The target is Activator of Hsp90 ATPase homologue 1/2-like C-terminal domain-containing protein, from bacteria.

Target sequence: MQTIYHDLIINVSREKVFEAVSTPQGLNNWWTLHCKGKPGLNEKYNLYFGEGYDWFASLSKFDENEAIEFSMTDAMEEWLPTSFGFILKQENGDRTSVQFYHKNWNEVSQEFRIASYCWANLLRELKQYLEKGIITPFEDRN

Starting nanobody, numbered sequentially along the chain: EVQLVESGGGLVQAGGSLRLSCVASGIDVRRALLAWYRQPPGNERDWVATIWGPFIIYADSVKGRFTVSRDNAKNTLYLQMNSLEPEDTATYYCWDDRNKIWGQGTLVTVSS

Predicted complex (target, then binder):
Amino acid sequence: MQTIYHDLIINVSREKVFEAVSTPQGLNNWWTLHCKGKPGLNEKYNLYFGEGYDWFASLSKFDENEAIEFSMTDAMEEWLPTSFGFILKQENGDRTSVQFYHKNWNEVSQEFRIASYCWANLLRELKQYLEKGIITPFEDRN
Amino acid sequence: EVQLVESGGGLVQAGGSLRLSCVASGIDVRRALLAWYRQPPGNERDWVATIWGPFIIYADSVKGRFTVSRDNAKNTLYLQMNSLEPEDTATYYCWDDRNKIWGQGTLVTVSS
């Protein structure tokens, strides 16, 4: 069992970070094309990335403004046993420590390595969105 | 049997655009780990882009100019090439990483 980890600082409040990673509107600004769902433990999400890429997850962890975890229920087969999430801590001032993880990979496969790289790029997009208000059009992300 | 067949290559003037196709059989482009490579005349094969699910990564030399996409109904991978430069001249190949299969390639020539 292998886990992808990324740590970063986002210079906004944890409430703003949590909204961006938990709400459909937030997710659409840096990751998904069209997301449906609502924040809450065991709530179900449709993470839509375009024709043929309707992914589904349920929230397996939800601690408002502190932690959120998505457990995949329908996705590509390498993703199906996996969960990804965010742990947020408020730092001094308007700064948030973000710990990202994507756990339950079978091995450090090529798929694992690609996902790790793409997550790093997407997390940079999240930071740019939150700190600077920059929303990259979906077709230009990655 | 896994097969990849590229098409859409040709002669284009610098600054122009071209779309390449890679028709796959024996694999599902929605689930496969696929890539575009190119081989300039007299040179080694260079990586262009990789696509896996919603994840797409590009070589720095083509980022912002080239876009990878799929048509799932046709089981086809595309490479949209914009703002073409003479150094983009190459034979372009589709690659299936899991099965280690190349297509036959399609020649793109960019004239100045």
């Amino acid at each position: 069992m292998q886990t992808i980890y990324h740590d970063l600082i986002i210079n906004v409040s944890r409430e703003k970070v949590f909204e961006a990673v938990s709400t459909p509107q937030g997710l659409n600004n840096w990751w998904t094309l069209h997301c449906k769902g609502k924040p809450g433990l065991n709530e179900k999400y449709n993470l839509y990335f375009g024709e043929g890429y309707d992914w589904f997850a349920s929230l397996s962890k939800f601690d408002e403004n502190e932690a959120i975890e998505f457990s995949m229920t329908d996705a590509m087969e390498e993703w199906l046993p996996t969960s990804f999430g965010f742990i947020l801590k408020q730092e001094n001032g308007d700064r948030t420590s973000v710990q990202f993880y994507h756990k339950n990979w079978n091995e450090v496969s090529q798929e694992f390595r690609i996902a790790s790289y793409c997550w790093a790029n997407l997390l940079r997009e999240l930071k740019q969105y939150l700190e600077k208000g920059i929303i990259t059009p979906f077709e230009d992300r990655n | 049997e896994v097969q990849l067949v590229e098409s859409g290559g040709g002669l284009v003037q610098a600054g122009g655009s071209l779309r390449l196709s890679c028709v796959a059989s024996g694999i599902d482009v929605r689930r496969a780990l696929l890539a575009w490579y190119r081989q300039p005349p007299g040179n080694e094969r260079d990586w262009v882009a990789t696509i896996w699910g919603p994840f797409i990564i590009y070589a720095d030399s083509v980022k912002g100019r080239f876009t990878v996409s799929r048509d799932n109904a046709k089981n086809t991978l595309y490479l949209q090439m914009n703002s073409l430069e003479p150094e983009d001249t190459a034979t372009y190949y589709c690659w299936d990483d899991r099965n280690k299969i190349w297509g036959q390639g399609t020649l793109v020539t960019v004239s100045s």

Every structure and binding effect described here is computed rather than measured.

Q: The starting nanobody is our first reference, and its Ile57, in CDR2, rests against the target's Tyr117. Does leucine in place of Ile57 make a better binder?

A: No, it is predicted to be a poorer one. No reliable pose emerges, but since the two side chains are the same size, shape probably matters here.

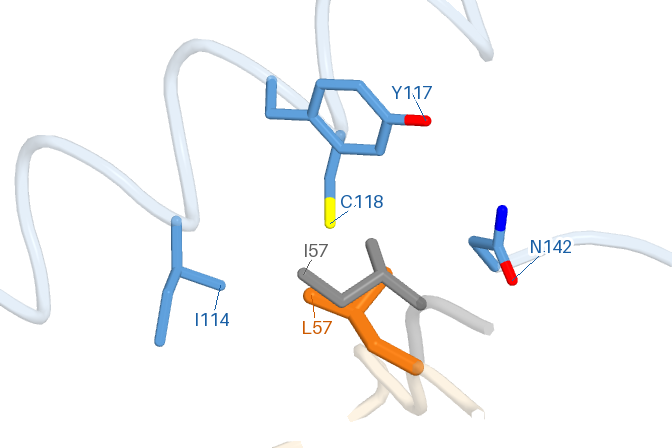
Leucine in place of Ile57 beside target Ile114, Tyr117 and Cys118, with the old side chain gray, the new one orange and target residues blue. Throughout, dashed lines are the polar contacts of just the one model drawn; only those that persist from model to model count as bonds in the text.

Q: Gly53, in CDR2, only grazes the target's Tyr53 and Met76. What does arginine in place of Gly53 do to binding?

A: Predicted binding is reduced. The mutant cannot be placed with confidence, perhaps because the loop has little room for a side chain here.

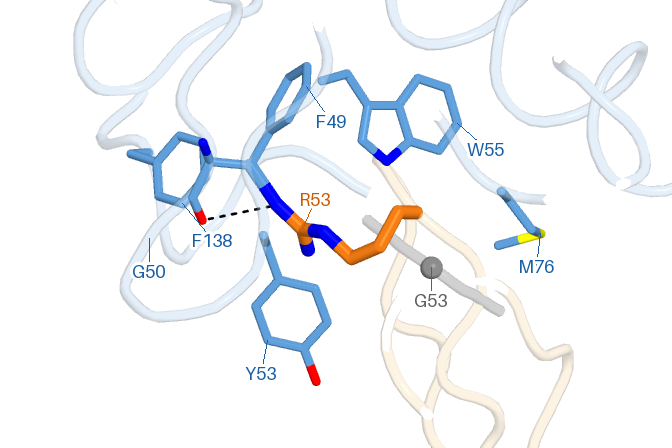
Arginine in place of Gly53, near target Tyr53, Trp55 and Met76.

Q: Val29, in CDR1, just brushes the target's Tyr53. Would leucine in place of Val29 loosen the hold?

A: No, the modelled hold is about the same, and the reference stays. Leucine is equally peripheral, and binder Asn72 loses its hydrogen bond to the backbone of target Glu51 at little apparent cost.

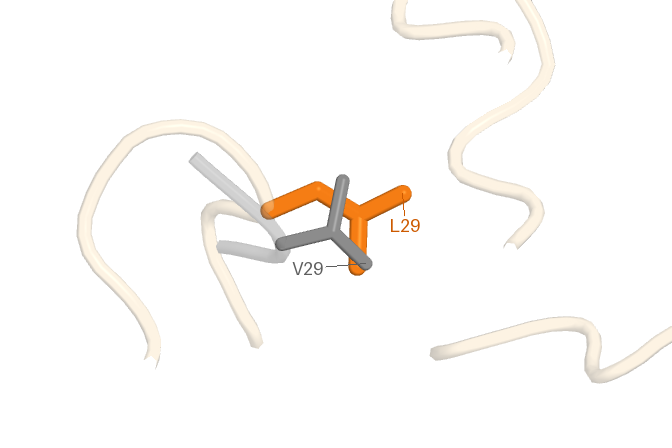
Leucine in place of Val29, with no target residue close enough to draw.

Q: In CDR2, Phe55 lies against target Trp79 and Cys118, and Ile57 against target Tyr117. With isoleucine in place of Phe55 and serine in place of Ile57, is binding tighter or looser?

A: Far looser, the prediction says, with no dependable pose. Both edits remove hydrophobic surface, a plausible cause, though this mutant cannot divide the blame.

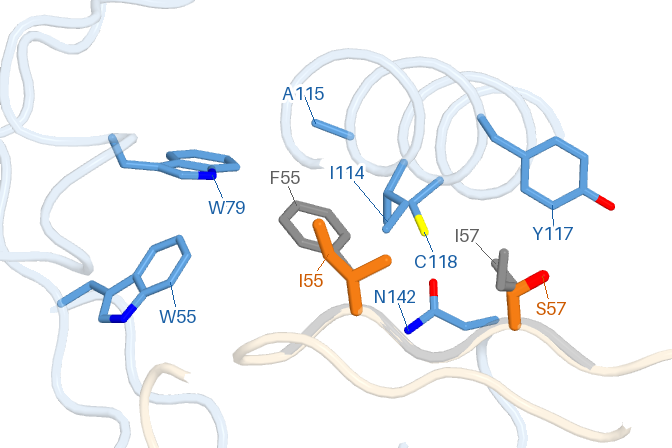
Isoleucine in place of Phe55 and serine in place of Ile57, laid onto the reference pose near target Trp79, Tyr117 and Cys118.

Q: CDR1's Leu33 meets target Gln110, Glu111 and Ile114, while CDR3's Asp97 skims that same glutamine. Is histidine in place of Leu33, with asparagine in place of Asp97, an upgrade?

A: No, it is a predicted downgrade, and the pose is uncertain. Polar histidine may suit this target helix less well than leucine, but the lost charge at 97 could also matter.

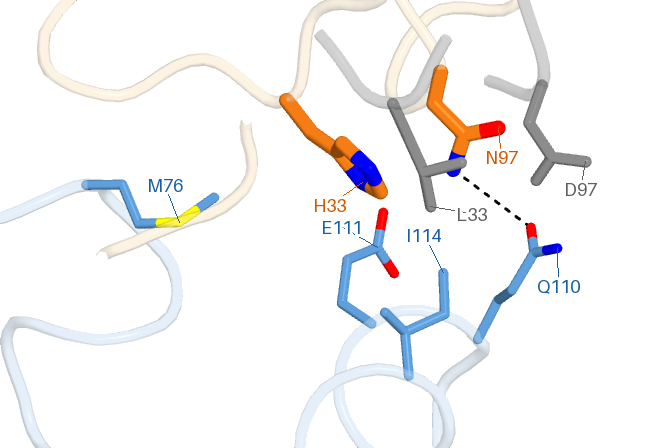
Histidine in place of Leu33 and asparagine in place of Asp97, near target Gln110, Glu111 and Ile114.

Q: Pro54, in CDR2, sits on target Phe49 and Trp55 and makes a backbone hydrogen bond to target Asn142. Does binding survive tyrosine in place of Pro54 intact?

A: No, it is predicted to weaken. There are no trustworthy contacts to inspect, but tyrosine may be too bulky for this aromatic patch.

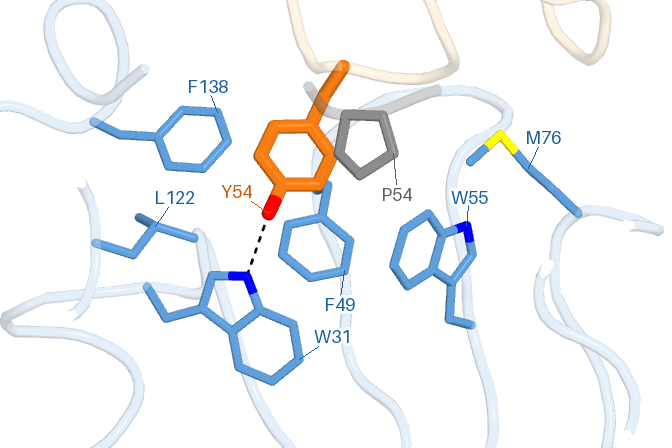
Tyrosine in place of Pro54, near target Phe49, Trp55 and Met76.

Q: CDR1's Arg30 meets target Tyr53 through packing and a backbone hydrogen bond, and Pro54 sits on target Phe49 and Trp55. Do tyrosine in place of Arg30 and valine in place of Pro54 make a better binder?

A: Yes, a far better one by prediction, and it becomes the reference. Tyr30 keeps the arginine's contacts. Val54 gives up the bond to target Asn142 but adds target Tyr53 to its packing partners, and binder Phe55 gains target Ile114. Fuller hydrophobic packing may explain the gain, though this mutant alone cannot credit either edit.

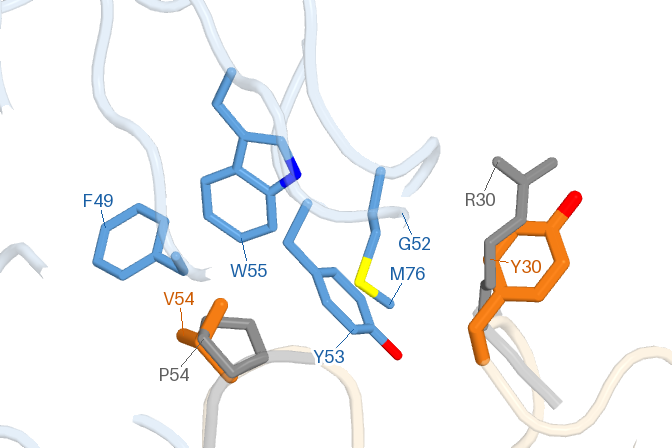
Tyrosine in place of Arg30 and valine in place of Pro54, near target Phe49, Tyr53 and Trp55.

Q: The binder's Phe55 now contacts target Trp79, Ile114, Ala115 and Cys118. What is the consequence of tryptophan in place of Phe55?

A: Computed binding is essentially unaltered, so phenylalanine stays. The larger ring keeps those partners and also reaches target Trp119 and Leu122. Either aromatic seems to suit this hydrophobic site, and the extra contact brings no clear benefit.

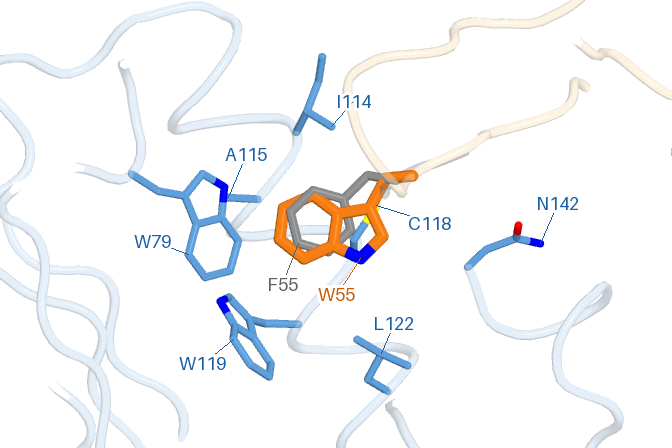
Tryptophan in place of Phe55, among target Trp79, Cys118, Trp119 and Leu122.

Q: Trp52, in CDR2, nestles among target Met76, Glu78, Trp79, Trp105, Glu111 and Ile114. Would you expect arginine in place of Trp52 to loosen the hold?

A: Yes, the predicted hold loosens greatly, and no convincing pose remains. The nearby glutamates might attract arginine, but that apparently cannot replace the packing of a broad aromatic ring.

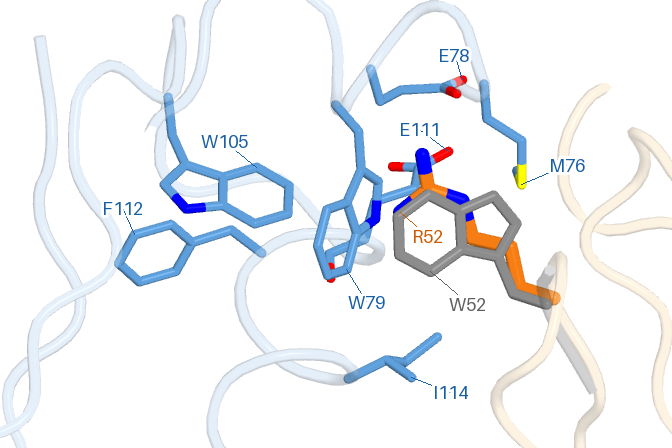
Arginine in place of Trp52, laid onto the reference pose near target Glu78, Trp79, Trp105 and Glu111.

Q: In the current reference, Ile57 leans on target Ile114, Tyr117 and Cys118. With serine in place of Ile57 as the only edit, does the nanobody bind more tightly or more loosely?

A: Much more loosely, as modelled, and without a reliable pose. Small, polar serine probably cannot cover this hydrophobic face of the helix.

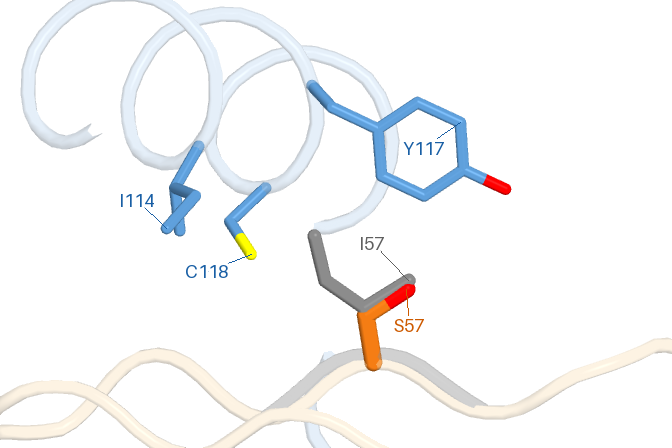
Serine in place of Ile57, laid onto the reference pose beside target Ile114, Tyr117 and Cys118.

Q: The binder's Trp52 has both nonpolar and charged partners, including target Trp79, Trp105 and Glu111. Is asparagine in place of Trp52 an upgrade?

A: No, it is a steep predicted downgrade that leaves the pose unresolved. As with arginine, the likely problem is the loss of the large ring.

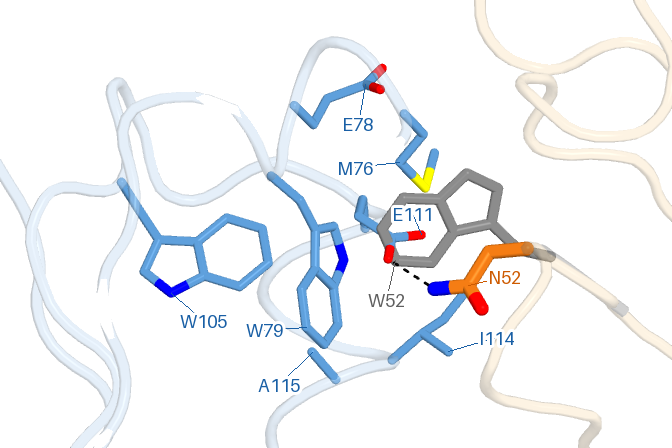
Asparagine in place of Trp52, near target Met76, Trp79 and Trp105.

Q: In CDR2, Gly53 lightly touches target Tyr53 and Met76, and Ile56 scarcely reaches target Cys118 and Asn142. Does binding survive glutamate in place of Gly53 plus proline in place of Ile56?

A: No, predicted binding weakens sharply, with no credible pose. Losing glycine and adding proline both restrict the backbone, so either might distort the loop.

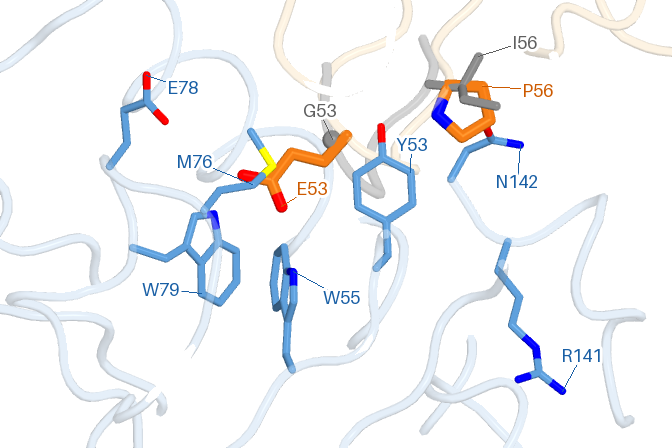
Glutamate in place of Gly53 and proline in place of Ile56, laid onto the reference pose near target Tyr53, Met76 and Asn142.

Q: Arg31, in CDR1, makes only glancing contact with target Met76. Does tyrosine in place of Arg31 give a better binder?

A: Yes, it is predicted to bind better and becomes the reference. Tyr31 itself hardly touches the methionine either. Elsewhere, binder Phe55 gains target Trp119, and framework Arg70 gains a salt bridge and a backbone hydrogen bond to target Glu51, so the benefit may be indirect.

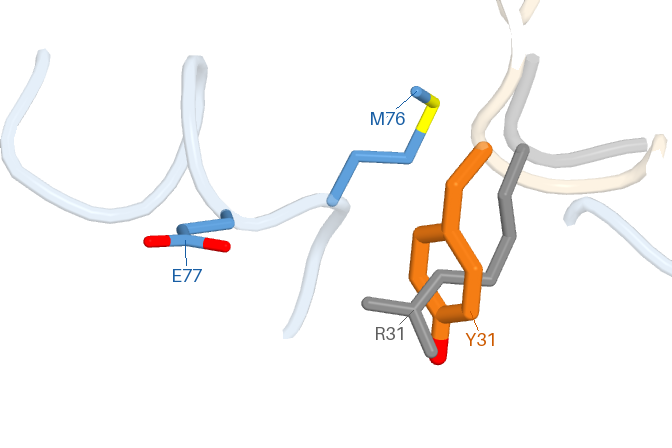
Tyrosine in place of Arg31, near target Met76 and Glu77.

Q: The binder's Val54 rests on target Phe49, Tyr53 and Trp55. What follows from proline in place of Val54, restoring the starting residue?

A: Computed binding is reduced. Proline keeps those partners, and binder Tyr30 gains a hydrogen bond to the backbone of target Gly52. However, binder Phe55 trades target Ile114, Ala115 and Trp119 for target Trp55. Valine thus seems to help in its own right, perhaps by letting its neighbour sit against the helix.

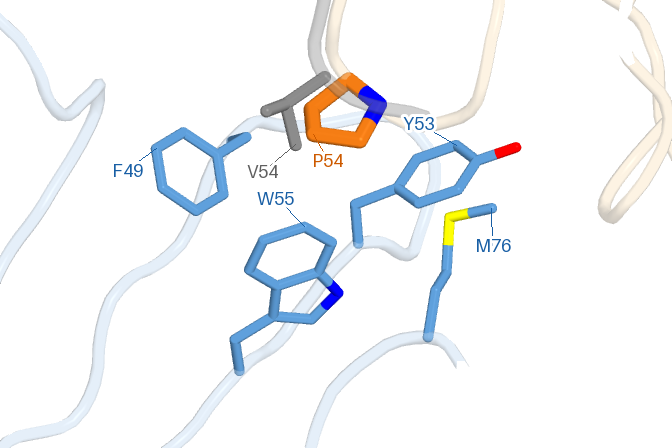
Proline in place of Val54, beside target Phe49, Tyr53 and Trp55.

Q: The binder's Tyr30 has packing and a backbone hydrogen bond with target Tyr53, while Ile56 skirts target Cys118 and Asn142. Would isoleucine in place of Tyr30 and tyrosine in place of Ile56 loosen the hold?

A: Yes, the modelled hold is far looser. Ile30 keeps both interactions and adds target Gly52, while Tyr56 stays marginal. But binder Arg70 loses its bonds to target Glu51, and binder Tyr58 loses target Asn142. Those losses may be the cause, and either edit could be responsible.

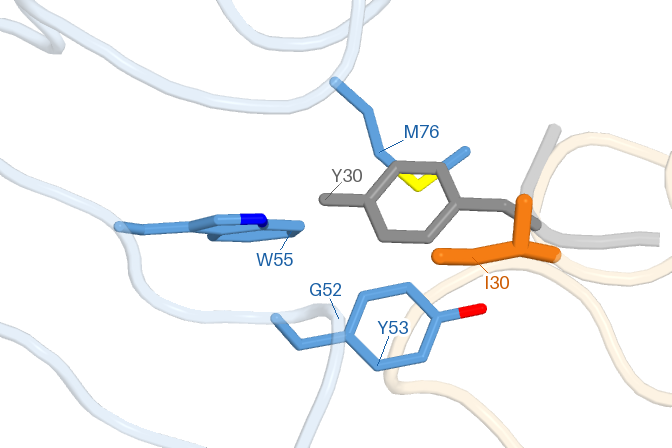
Isoleucine in place of Tyr30, near target Gly52, Tyr53, Trp55 and Met76.

Q: The binder's Tyr31 only brushes target Met76. Does asparagine in place of Tyr31 make binding tighter or looser?

A: Tighter, by prediction, and this mutant becomes the reference. Asn31 forms a hydrogen bond to the backbone of target Glu77. That bond plausibly outweighs the packing lost between binder Trp52 and target Ile114, and between binder Tyr58 and target Asn142.

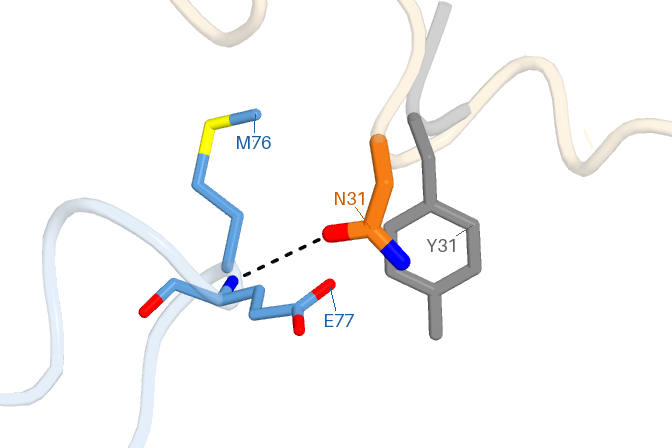
Asparagine in place of Tyr31, near target Met76 and Glu77.

Q: The binder's Gly53 still has little contact with target Tyr53 and Met76. Is isoleucine in place of Gly53 an upgrade?

A: No, it is a large predicted downgrade. Ile53 presses against target Tyr53, Trp55, Met76 and Trp79, but its neighbours pay. Binder Tyr30 and Asn31 lose their hydrogen bonds to target Trp55 and Glu77, and binder Trp52 loses target Met76. A side chain here seems to crowd out better interactions.

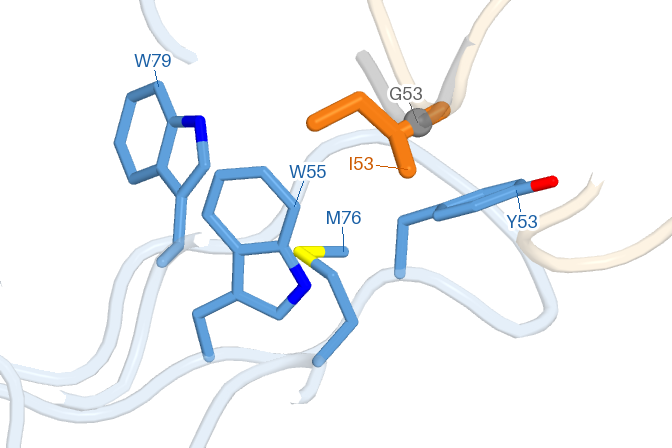
Isoleucine in place of Gly53, among target Tyr53, Trp55, Met76 and Trp79.

Q: The binder's Val54 faces the rings of target Phe49, Tyr53 and Trp55. Does binding come through arginine in place of Val54 intact?

A: No, it is predicted to weaken greatly. Of those partners Arg54 keeps only Phe49, and binder Phe55 loses target Trp119, although binder Trp52 regains target Ile114. A long, charged side chain appears ill suited to this aromatic patch.

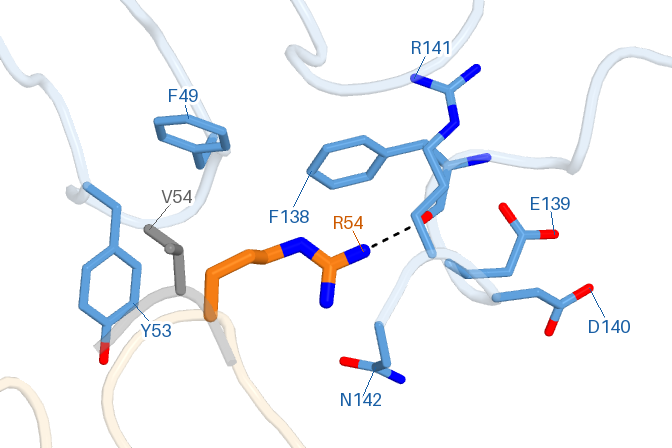
Arginine in place of Val54, near target Phe49, Tyr53, Phe138 and Asn142.

The best design carries tyrosine in place of Arg30, asparagine in place of Arg31 and valine in place of Pro54. It is predicted to bind far better than the start, with a confidently modelled interface.

Final sequence: EVQLVESGGGLVQAGGSLRLSCVASGIDVYNALLAWYRQPPGNERDWVATIWGVFIIYADSVKGRFTVSRDNAKNTLYLQMNSLEPEDTATYYCWDDRNKIWGQGTLVTVSS

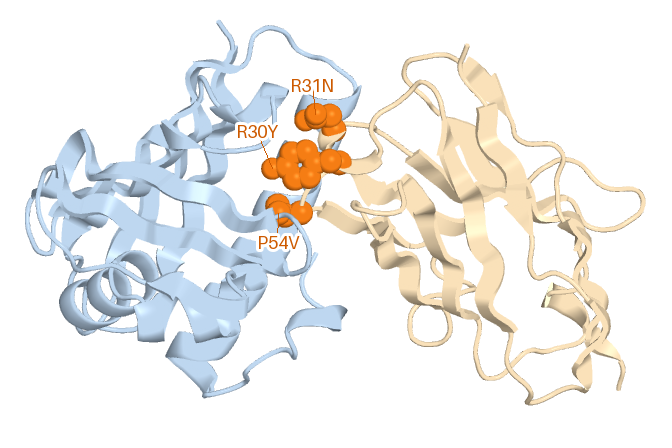
The whole final complex, with the target pale blue, the binder pale orange and the changed side chains, Tyr30, Asn31 and Val54, as orange spheres.

Against this target, the predictions favor a hydrophobic CDR2 with closely fitted shapes. That means tryptophan at 52 against target Trp79 and Trp105, glycine at 53, and compact valine at 54 on target Phe49, Tyr53 and Trp55. Phenylalanine or tryptophan at 55 and isoleucine at 57 cover the target helix around Cys118.

In CDR1, they favor tyrosine at 30 and leucine at 33, though neither position is edited alone, and asparagine at 31 to reach the backbone of target Glu77. Framework Arg70 and Asn72 add hydrogen bonds to target Tyr53 and the backbone of target Glu51.

They argue against trading the ring at 52 for a polar or charged side chain, adding bulk at 53, putting proline, tyrosine or arginine at 54, and putting serine or even leucine at 57.